The target is a DUF2283 domain-containing protein from Leptospiraceae.

Target sequence: MNQAEKFKKTLERYIDYRGIDIILHLKNGTVIELDKNRRLNGDIVIKNGKTGIVAEIEISEIQKAEFFAA

Starting nanobody, numbered sequentially along the chain: QVQLVESGGGLVRPGGSLRLSCAASGSDSPINIMGWYRQAPGKQRELVARIFSGGTTNYADSVKGRFTISRDNAKNAVYLQMNSLKPEDTAVYYCNAELYSSEIEDYWGQGTQVTVSS

This is the structural model for those sequences.
């Protein structure tokens, strides 16, 4: 399994956990904070807000993800 | 401030083709998603097609196989090739650009009319 596939599997594992916060660092320098209202749809990370989807990020544009106990 | 300029709309007979273009200007920020929405009289605006900077696409079921979206990241431009046009494709087509952000930040063009009439 290559590095991109390993990263996707790690993200799949943790994105559904309720007791963690996730910070995405994008290749272009943007930082996206994910609260519990998040999911992965195929290769797209989805951040939901109160009124619907507020961010959609291709996994390929993520440089790194940080996982924190909440 | 991002400005979007659409072009390529017009009047065409059923079965014809049109190519829409949209260029984004005035932004130092990278554009995550570019796409096309349409609104016919008396209807809600609906997604037609969109494309992420990495090439991921989404199409409305009603246009799959007939419309093709593409983009030129260097120009911050998006294109919609519309083939096999039908009268139900008649609408104002709006370009949309969504920036990379942890909150919604998107911009809309003023729209271009597409009319498919026999």
């Amino acid at each position: 399994m290559n590095q991109a596939e390993k990263f996707k599997k790690t993200l799949e594992r943790y994105i559904d956990y309720r007791g963690i916060d996730i910070i995405l660092h994008l290749k272009n320098g943007t930082v996206i904070e994910l609260d519990k209202n998040r999911r992965l749809n195929g290769d797209i990370v989805i951040k939901n807000g109160k009124t619907g989807i507020v961010a959609e990020i291709e996994i390929s544009e993520i440089q790194k993800a940080e996982f924190f106990a909440a | 401030q991002v400005q979007l300029v659409e072009s390529g709309g017009g009047l065409v007979r059923p079965g014809g083709s049109l190519r829409l273009s949209c260029a984004a200007s005035g932004s130092d920020s990278p554009i995550n998603i570019m796409g096309w929405y349409r609104q016919a009289p008396g209807k809600q605006r609906e997604l037609v097609a969109r494309i992420f900077s990495g090439g991921t696409t989404n199409y409305a079921d009603s246009v799959k196989g007939r419309f093709t979206i593409s983009r030129d990241n260097a120009k911050n431009a998006v294109y919609l090739q519309m083939n096999s046009l039908k009268p139900e494709d008649t609408a104002v087509y709006y370009c949309n650009a969504e920036l990379y952000s942890s909150e919604i930040e998107d911009y809309w063009g003023q729209g271009t009319q597409v009319t498919v009439s026999s």

All structures and binding effects described here were predicted by computation, and none was measured in the laboratory.

## Variant 1: I33L

I33L, in the binder's CDR1, gave a much poorer predicted binder than the starting design. I33 had only grazed the target's E56, and with leucine the complex could not be modelled with confidence. So light a contact did not explain the loss. Isoleucine branches closer to the backbone than leucine, and that shape may have supported the loop.

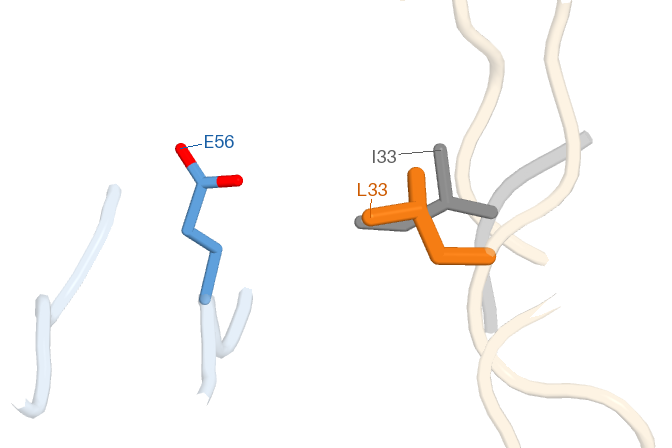
I33L near the target's E56, with the old side chain in gray, the new one in orange and target residues in blue. The close-ups each come from a single predicted structure, whose polar contacts are dashed; a bond that most other predictions lack is treated as absent in the text.

## Variant 2: E98A

With E98A in CDR3, the modelled interface deteriorated sharply. The binder's E98 had lain close to the target's E56, a pairing of negative charges that would ordinarily repel. Alanine removed that charge, yet no reliable binding arrangement emerged. The glutamate may have had a structural role that its contact with the target did not reveal.

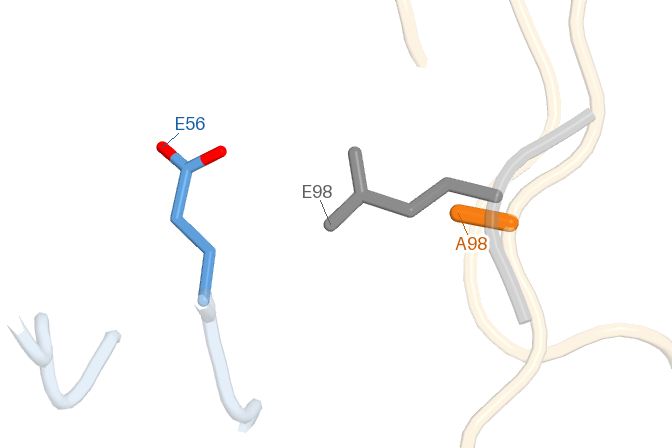
The binder's E98A edit beside target residue E56.

## Variant 3: I104L

The CDR3 edit I104L was predicted to strengthen binding greatly, and this variant became the running best. Like isoleucine, leucine lay against the target's strand residue V54 and shared a backbone-to-backbone hydrogen bond with it. The new contacts appeared nearby: the binder's S102 added a hydrogen bond to the target's K47, and its E103 formed a salt bridge with the same lysine. Moving the branch point of the side chain probably let the loop settle where it could reach K47.

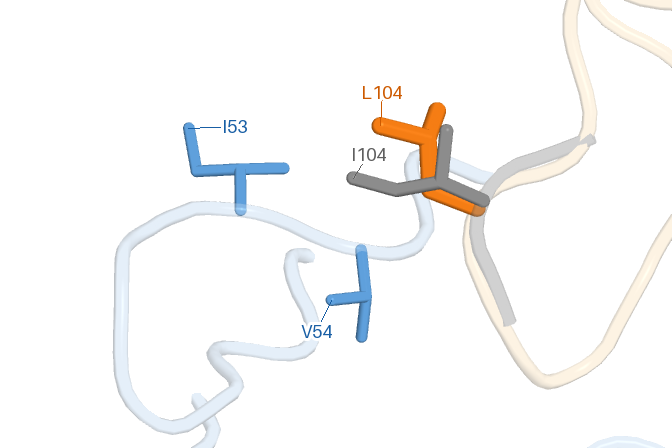
I104L shown with I53 and V54 of the target.

## Variant 4: E98R

E98R was a poorer predicted binder than the running best. Arginine replaced the like-charge pairing with a salt bridge to the target's E56. Meanwhile the binder's S102 lost a hydrogen bond to the target's K47 and gained one to the backbone of target residue E33. The loop may have shifted at a cost greater than the salt bridge repaid. Both replacements of E98 had fared worse, so an apparently repulsive pair was not necessarily worth removing.

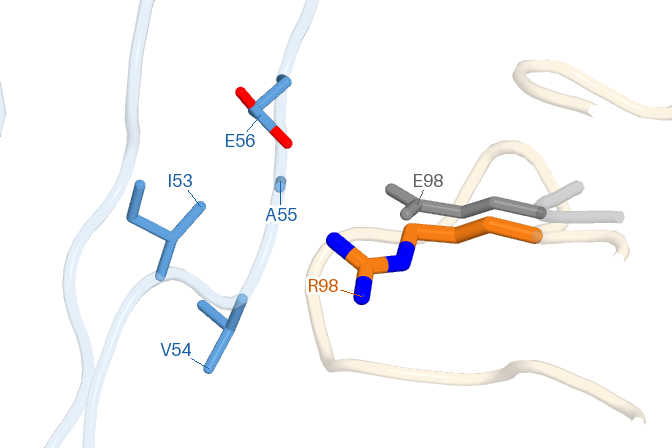
E98R alongside target residues I53, V54, A55 and E56.

## Variant 5: Y100F

The modelled interface improved with Y100F in CDR3, and the edit was carried forward with I104L. Tyrosine had rested against the target's L26, T30 and I57. Phenylalanine kept these contacts and also reached the target's helical E61, which gained a hydrogen bond from the binder's S53. This largely nonpolar patch seemed to suit an aromatic ring without a hydroxyl, which is costly to bury unless it finds a partner.

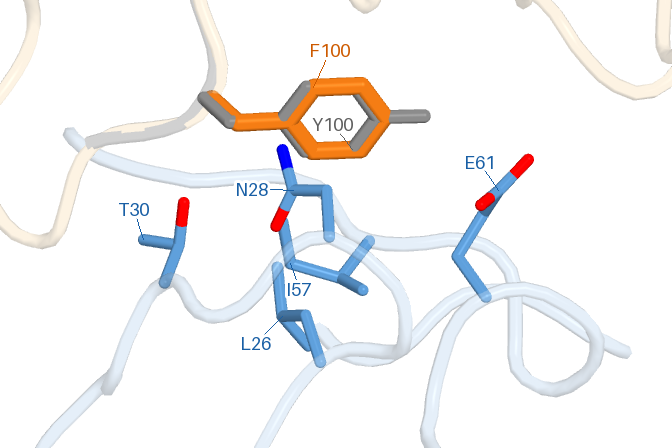
Y100F among the target's L26, N28, T30, I57 and E61.

## Variant 6: S102P

S102P, also in CDR3, was predicted to weaken binding. Serine had touched the target's I32 and hydrogen-bonded to its K47 through both backbone and side chain. Proline kept only the backbone bond. The binder's F100 also came away from the target's T30 and I57, and its P30 from the target's N28. Proline lacks a hydroxyl and restricts the backbone, which could account for both the local and the more distant losses.

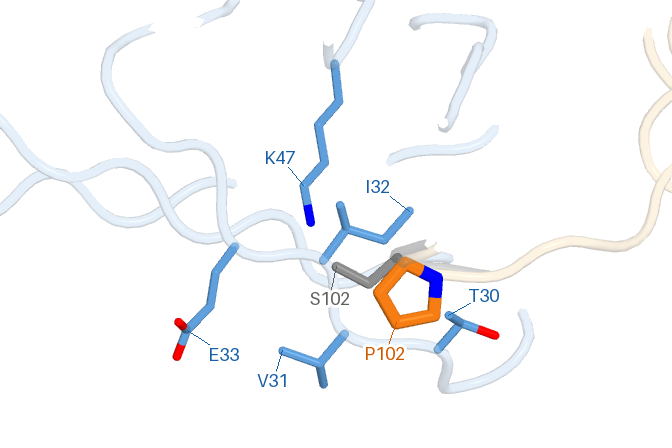
S102P with target residues T30, V31, I32, E33 and K47.

## Variant 7: F100R

F100R made the nanobody a far poorer predicted binder. The phenyl ring had covered the target's L26, T30, I57 and E61, whereas the arginine variant could not be placed reliably. Although acidic residues lay nearby, a flexible, charged side chain was probably a poor substitute for a ring on the hydrophobic leucine and isoleucine.

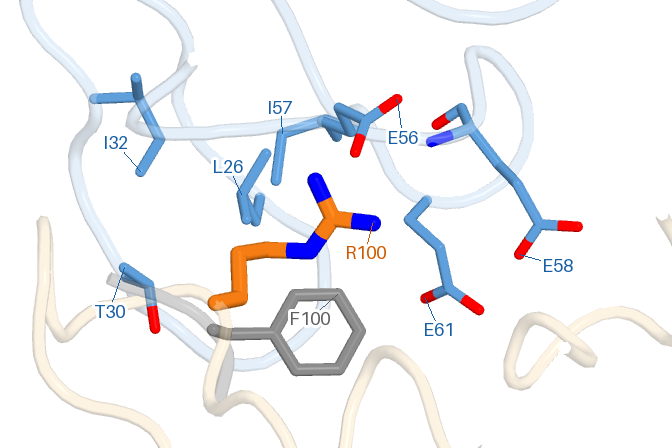
F100R, overlaid on the earlier design's pose, with the target's L26, T30, I32, E56, I57, E58 and E61.

## Variant 8: R50I

In CDR2, R50I caused the modelled interface to deteriorate severely. The binder's R50 had formed a salt bridge with the target's E56, and with isoleucine the position of the binder became uncertain. A short hydrocarbon side chain offers neither the reach nor the charge of arginine. The loss may also have left the target's E56 facing the binder's E98 without a compensating positive charge.

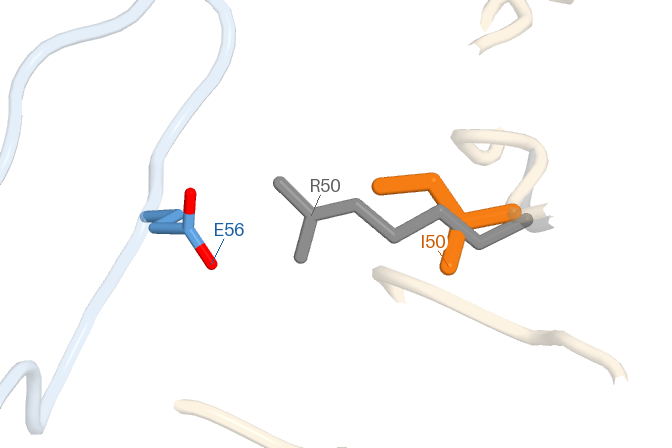
R50I and the target's E56, with the variant superimposed on the earlier design's pose.

## Variant 9: L104A

L104A was predicted to weaken binding substantially. Alanine still touched the target's V54 and kept the backbone hydrogen bond to it, so the contacts alone did not explain the result. A methyl group buries much less surface than leucine and may have supported the loop less well. Isoleucine, leucine and alanine all had the same partner here, yet size and shape seemed to matter greatly.

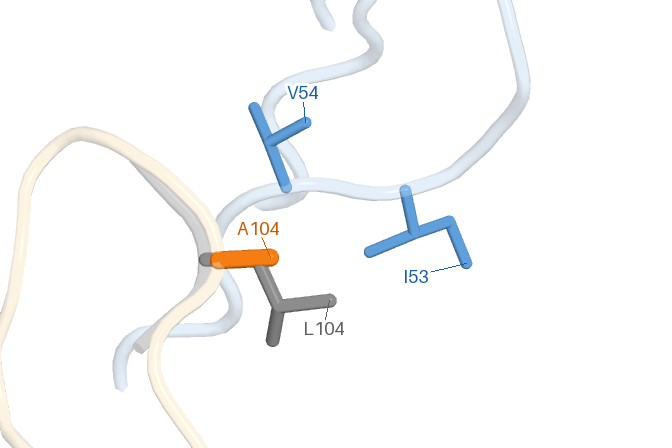
L104A next to target residues I53 and V54.

## Variant 10: S102Y

The modelled interface deteriorated markedly with S102Y. Serine had fitted against the target's I32 while bonding to its K47, but tyrosine yielded no trustworthy complex. Tyrosine also carries a hydroxyl, though at the far end of a large ring. It probably could neither fit the same space nor reproduce the short reach of serine.

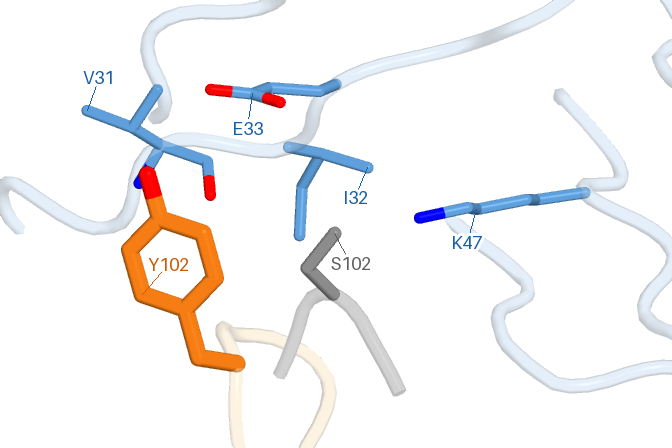
S102Y placed on the earlier design's pose, near the target's V31, I32, E33 and K47.

## Variant 11: G54A

G54A in CDR2 produced a much poorer predicted binder. The glycine backbone had hydrogen-bonded to the target's E58, and after the edit no dependable pose was found. Alanine has the same backbone groups, but glycine can adopt angles that other residues resist. The added methyl may have distorted the turn or crowded the target.

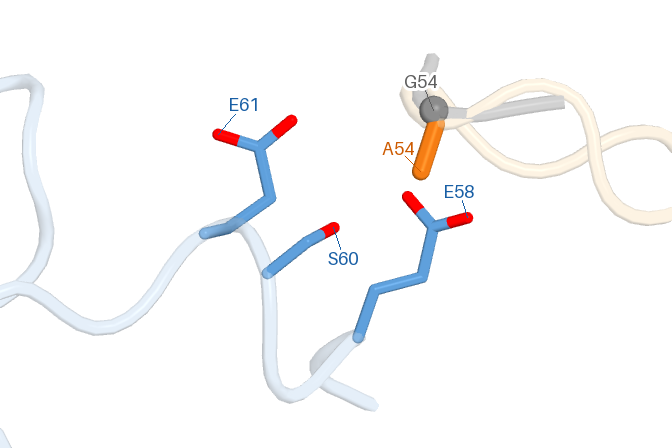
G54A laid over the earlier design's pose, with target residues E58, S60 and E61.

## Variant 12: T56Q

A large weakening of binding was predicted for T56Q, in the same loop. The binder's threonine had nestled against the target's E58 and hydrogen-bonded to it through both backbone and side chain. With glutamine, the complex was no longer modelled confidently. Glutamine can also donate hydrogen bonds, but its longer, more mobile side chain probably could not match this close fit.

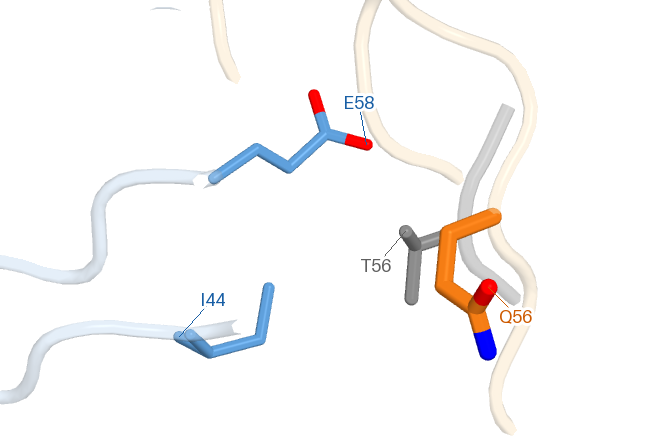
T56Q beside the target's I44 and E58, shown on the earlier design's pose.

## Variant 13: P30R

P30R in CDR1 left predicted binding essentially unchanged, and the edit was not kept. Proline had leaned on the target's loop residue N28. Arginine instead formed a salt bridge with the target's E61, while the binder's F100 lost touch with the target's I57. The new charge pair may simply have offset the lost packing.

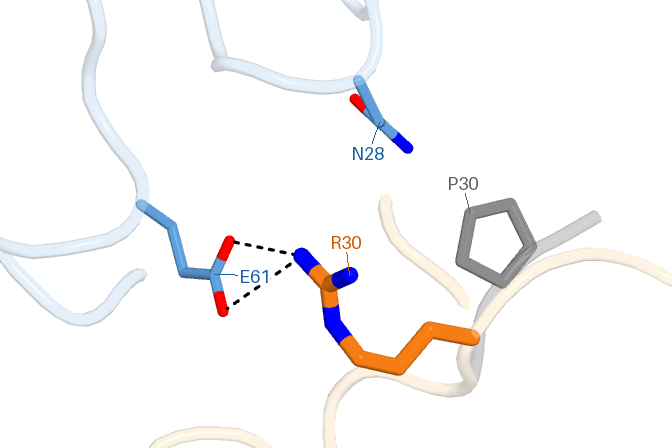
P30R with N28 and E61 of the target.

## Variant 14: S101W

With S101W in CDR3, the nanobody became a far poorer predicted binder. Serine had only brushed the target's T30, I32, V54 and A55, and the tryptophan variant found no convincing placement. Light contacts on several sides may have marked a narrow space with no room for so large a ring system.

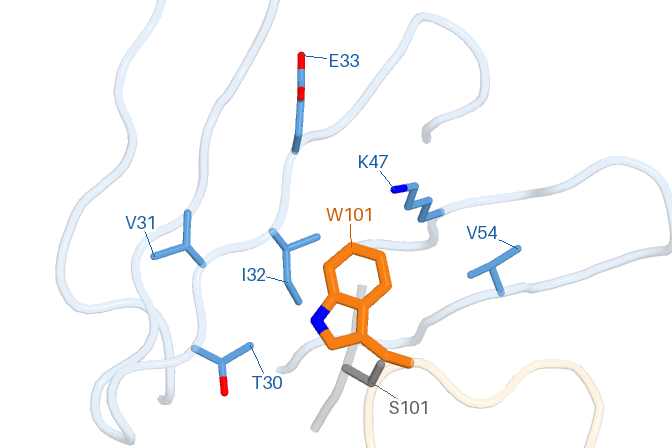
S101W amid target residues T30, V31, I32, E33, K47 and V54.

## Variant 15: E103L

The modelled interface deteriorated with the CDR3 edit E103L. Glutamate had formed a salt bridge with the target's K47, whereas leucine merely skimmed the target's V54. The binder's P30 also lost its contact with the target's N28. Leucine apparently gained too little hydrophobic contact to pay for the missing charge pair.

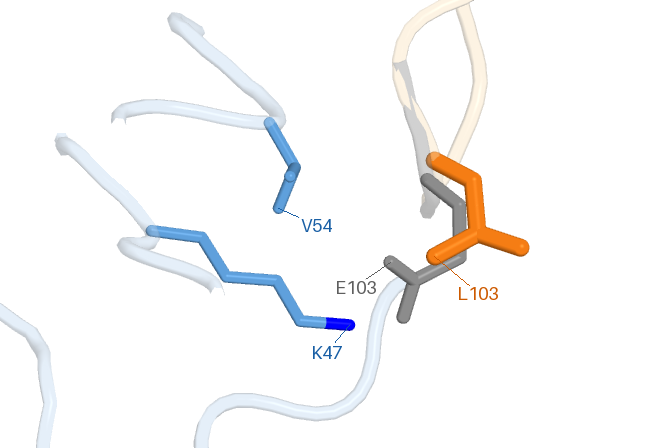
E103L shown with the target's K47 and V54.

## Variant 16: S102T

S102T was predicted to weaken binding greatly. Threonine preserved serine's contact with the target's I32 but lost the hydrogen bonds to its K47. The binder's E103 also lost its salt bridge to that lysine, and L104 its packing against the target's V54. A single extra methyl seemed enough to displace this stretch of CDR3. Proline, tyrosine and threonine had all fared worse than serine, suggesting a need for a small, unbranched side chain with a hydroxyl.

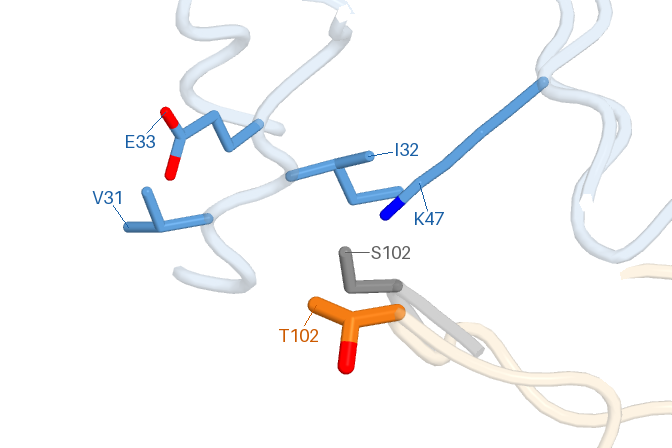
S102T near target residues V31, I32, E33 and K47.

## Variant 17: S53H

S53H in CDR2 gave a better predicted binder and became the running best. Histidine kept serine's hydrogen bond to the target's E61 and also lay against that residue. The binder's G55 gained a backbone hydrogen bond to the target's E58. Its F100 picked up the target's N28 and lost I57, while its P30 left N28. The imidazole ring probably helped by combining hydrogen bonding with a broader contact surface.

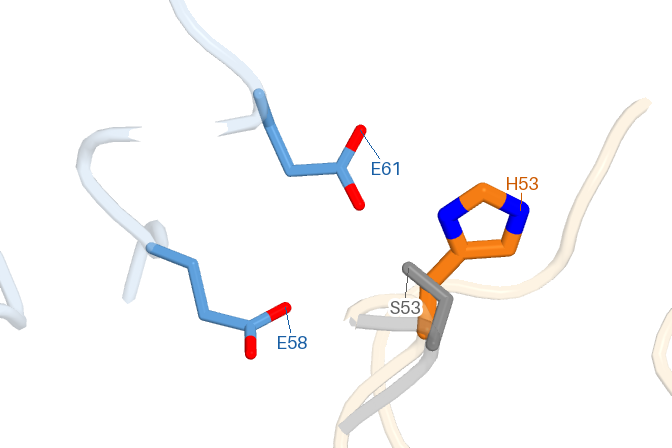
S53H with the target's E58 and E61.

## The final design

The best design overall carried S53H+Y100F+I104L. It was a far better predicted binder than the starting nanobody, and its interface was modelled with confidence.

Final sequence: QVQLVESGGGLVRPGGSLRLSCAASGSDSPINIMGWYRQAPGKQRELVARIFHGGTTNYADSVKGRFTISRDNAKNAVYLQMNSLKPEDTAVYYCNAELFSSELEDYWGQGTQVTVSS

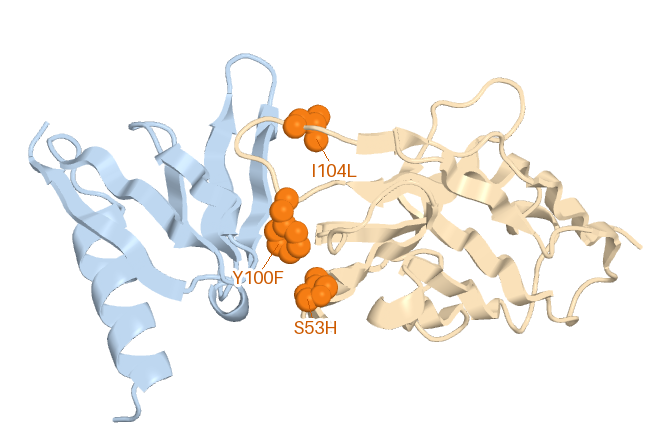
The whole final complex, with the target in pale blue, the binder in pale orange and side chains that differ from the start as orange spheres.

## What the predictions favored

On the target's acidic side, the predictions favored the binder's R50 opposite E56, glycine at 54 and a compact threonine at 56 against E58, and histidine at 53 against E61. The binder's F52 rested on the target's I44, E56 and E58, and its N32 bonded to the backbone of E56, though neither binder position was varied.

In CDR3, they favored phenylalanine at 100 on the patch around the target's L26 and T30, and leucine at 104 on the target's V54. Between these, they favored a small residue at 101, with serine at 102 and glutamate at 103 engaging the target's K47.

The changes to avoid were added bulk at binder positions 54, 56, 101 and 102, proline at 102, a positive charge at 100, a smaller side chain at 104, and loss of the charges at 50 and 103. The binder's I33 and E98 were best left alone despite their unpromising contacts, and new salt bridges from positions 30 and 98 brought no predicted gain.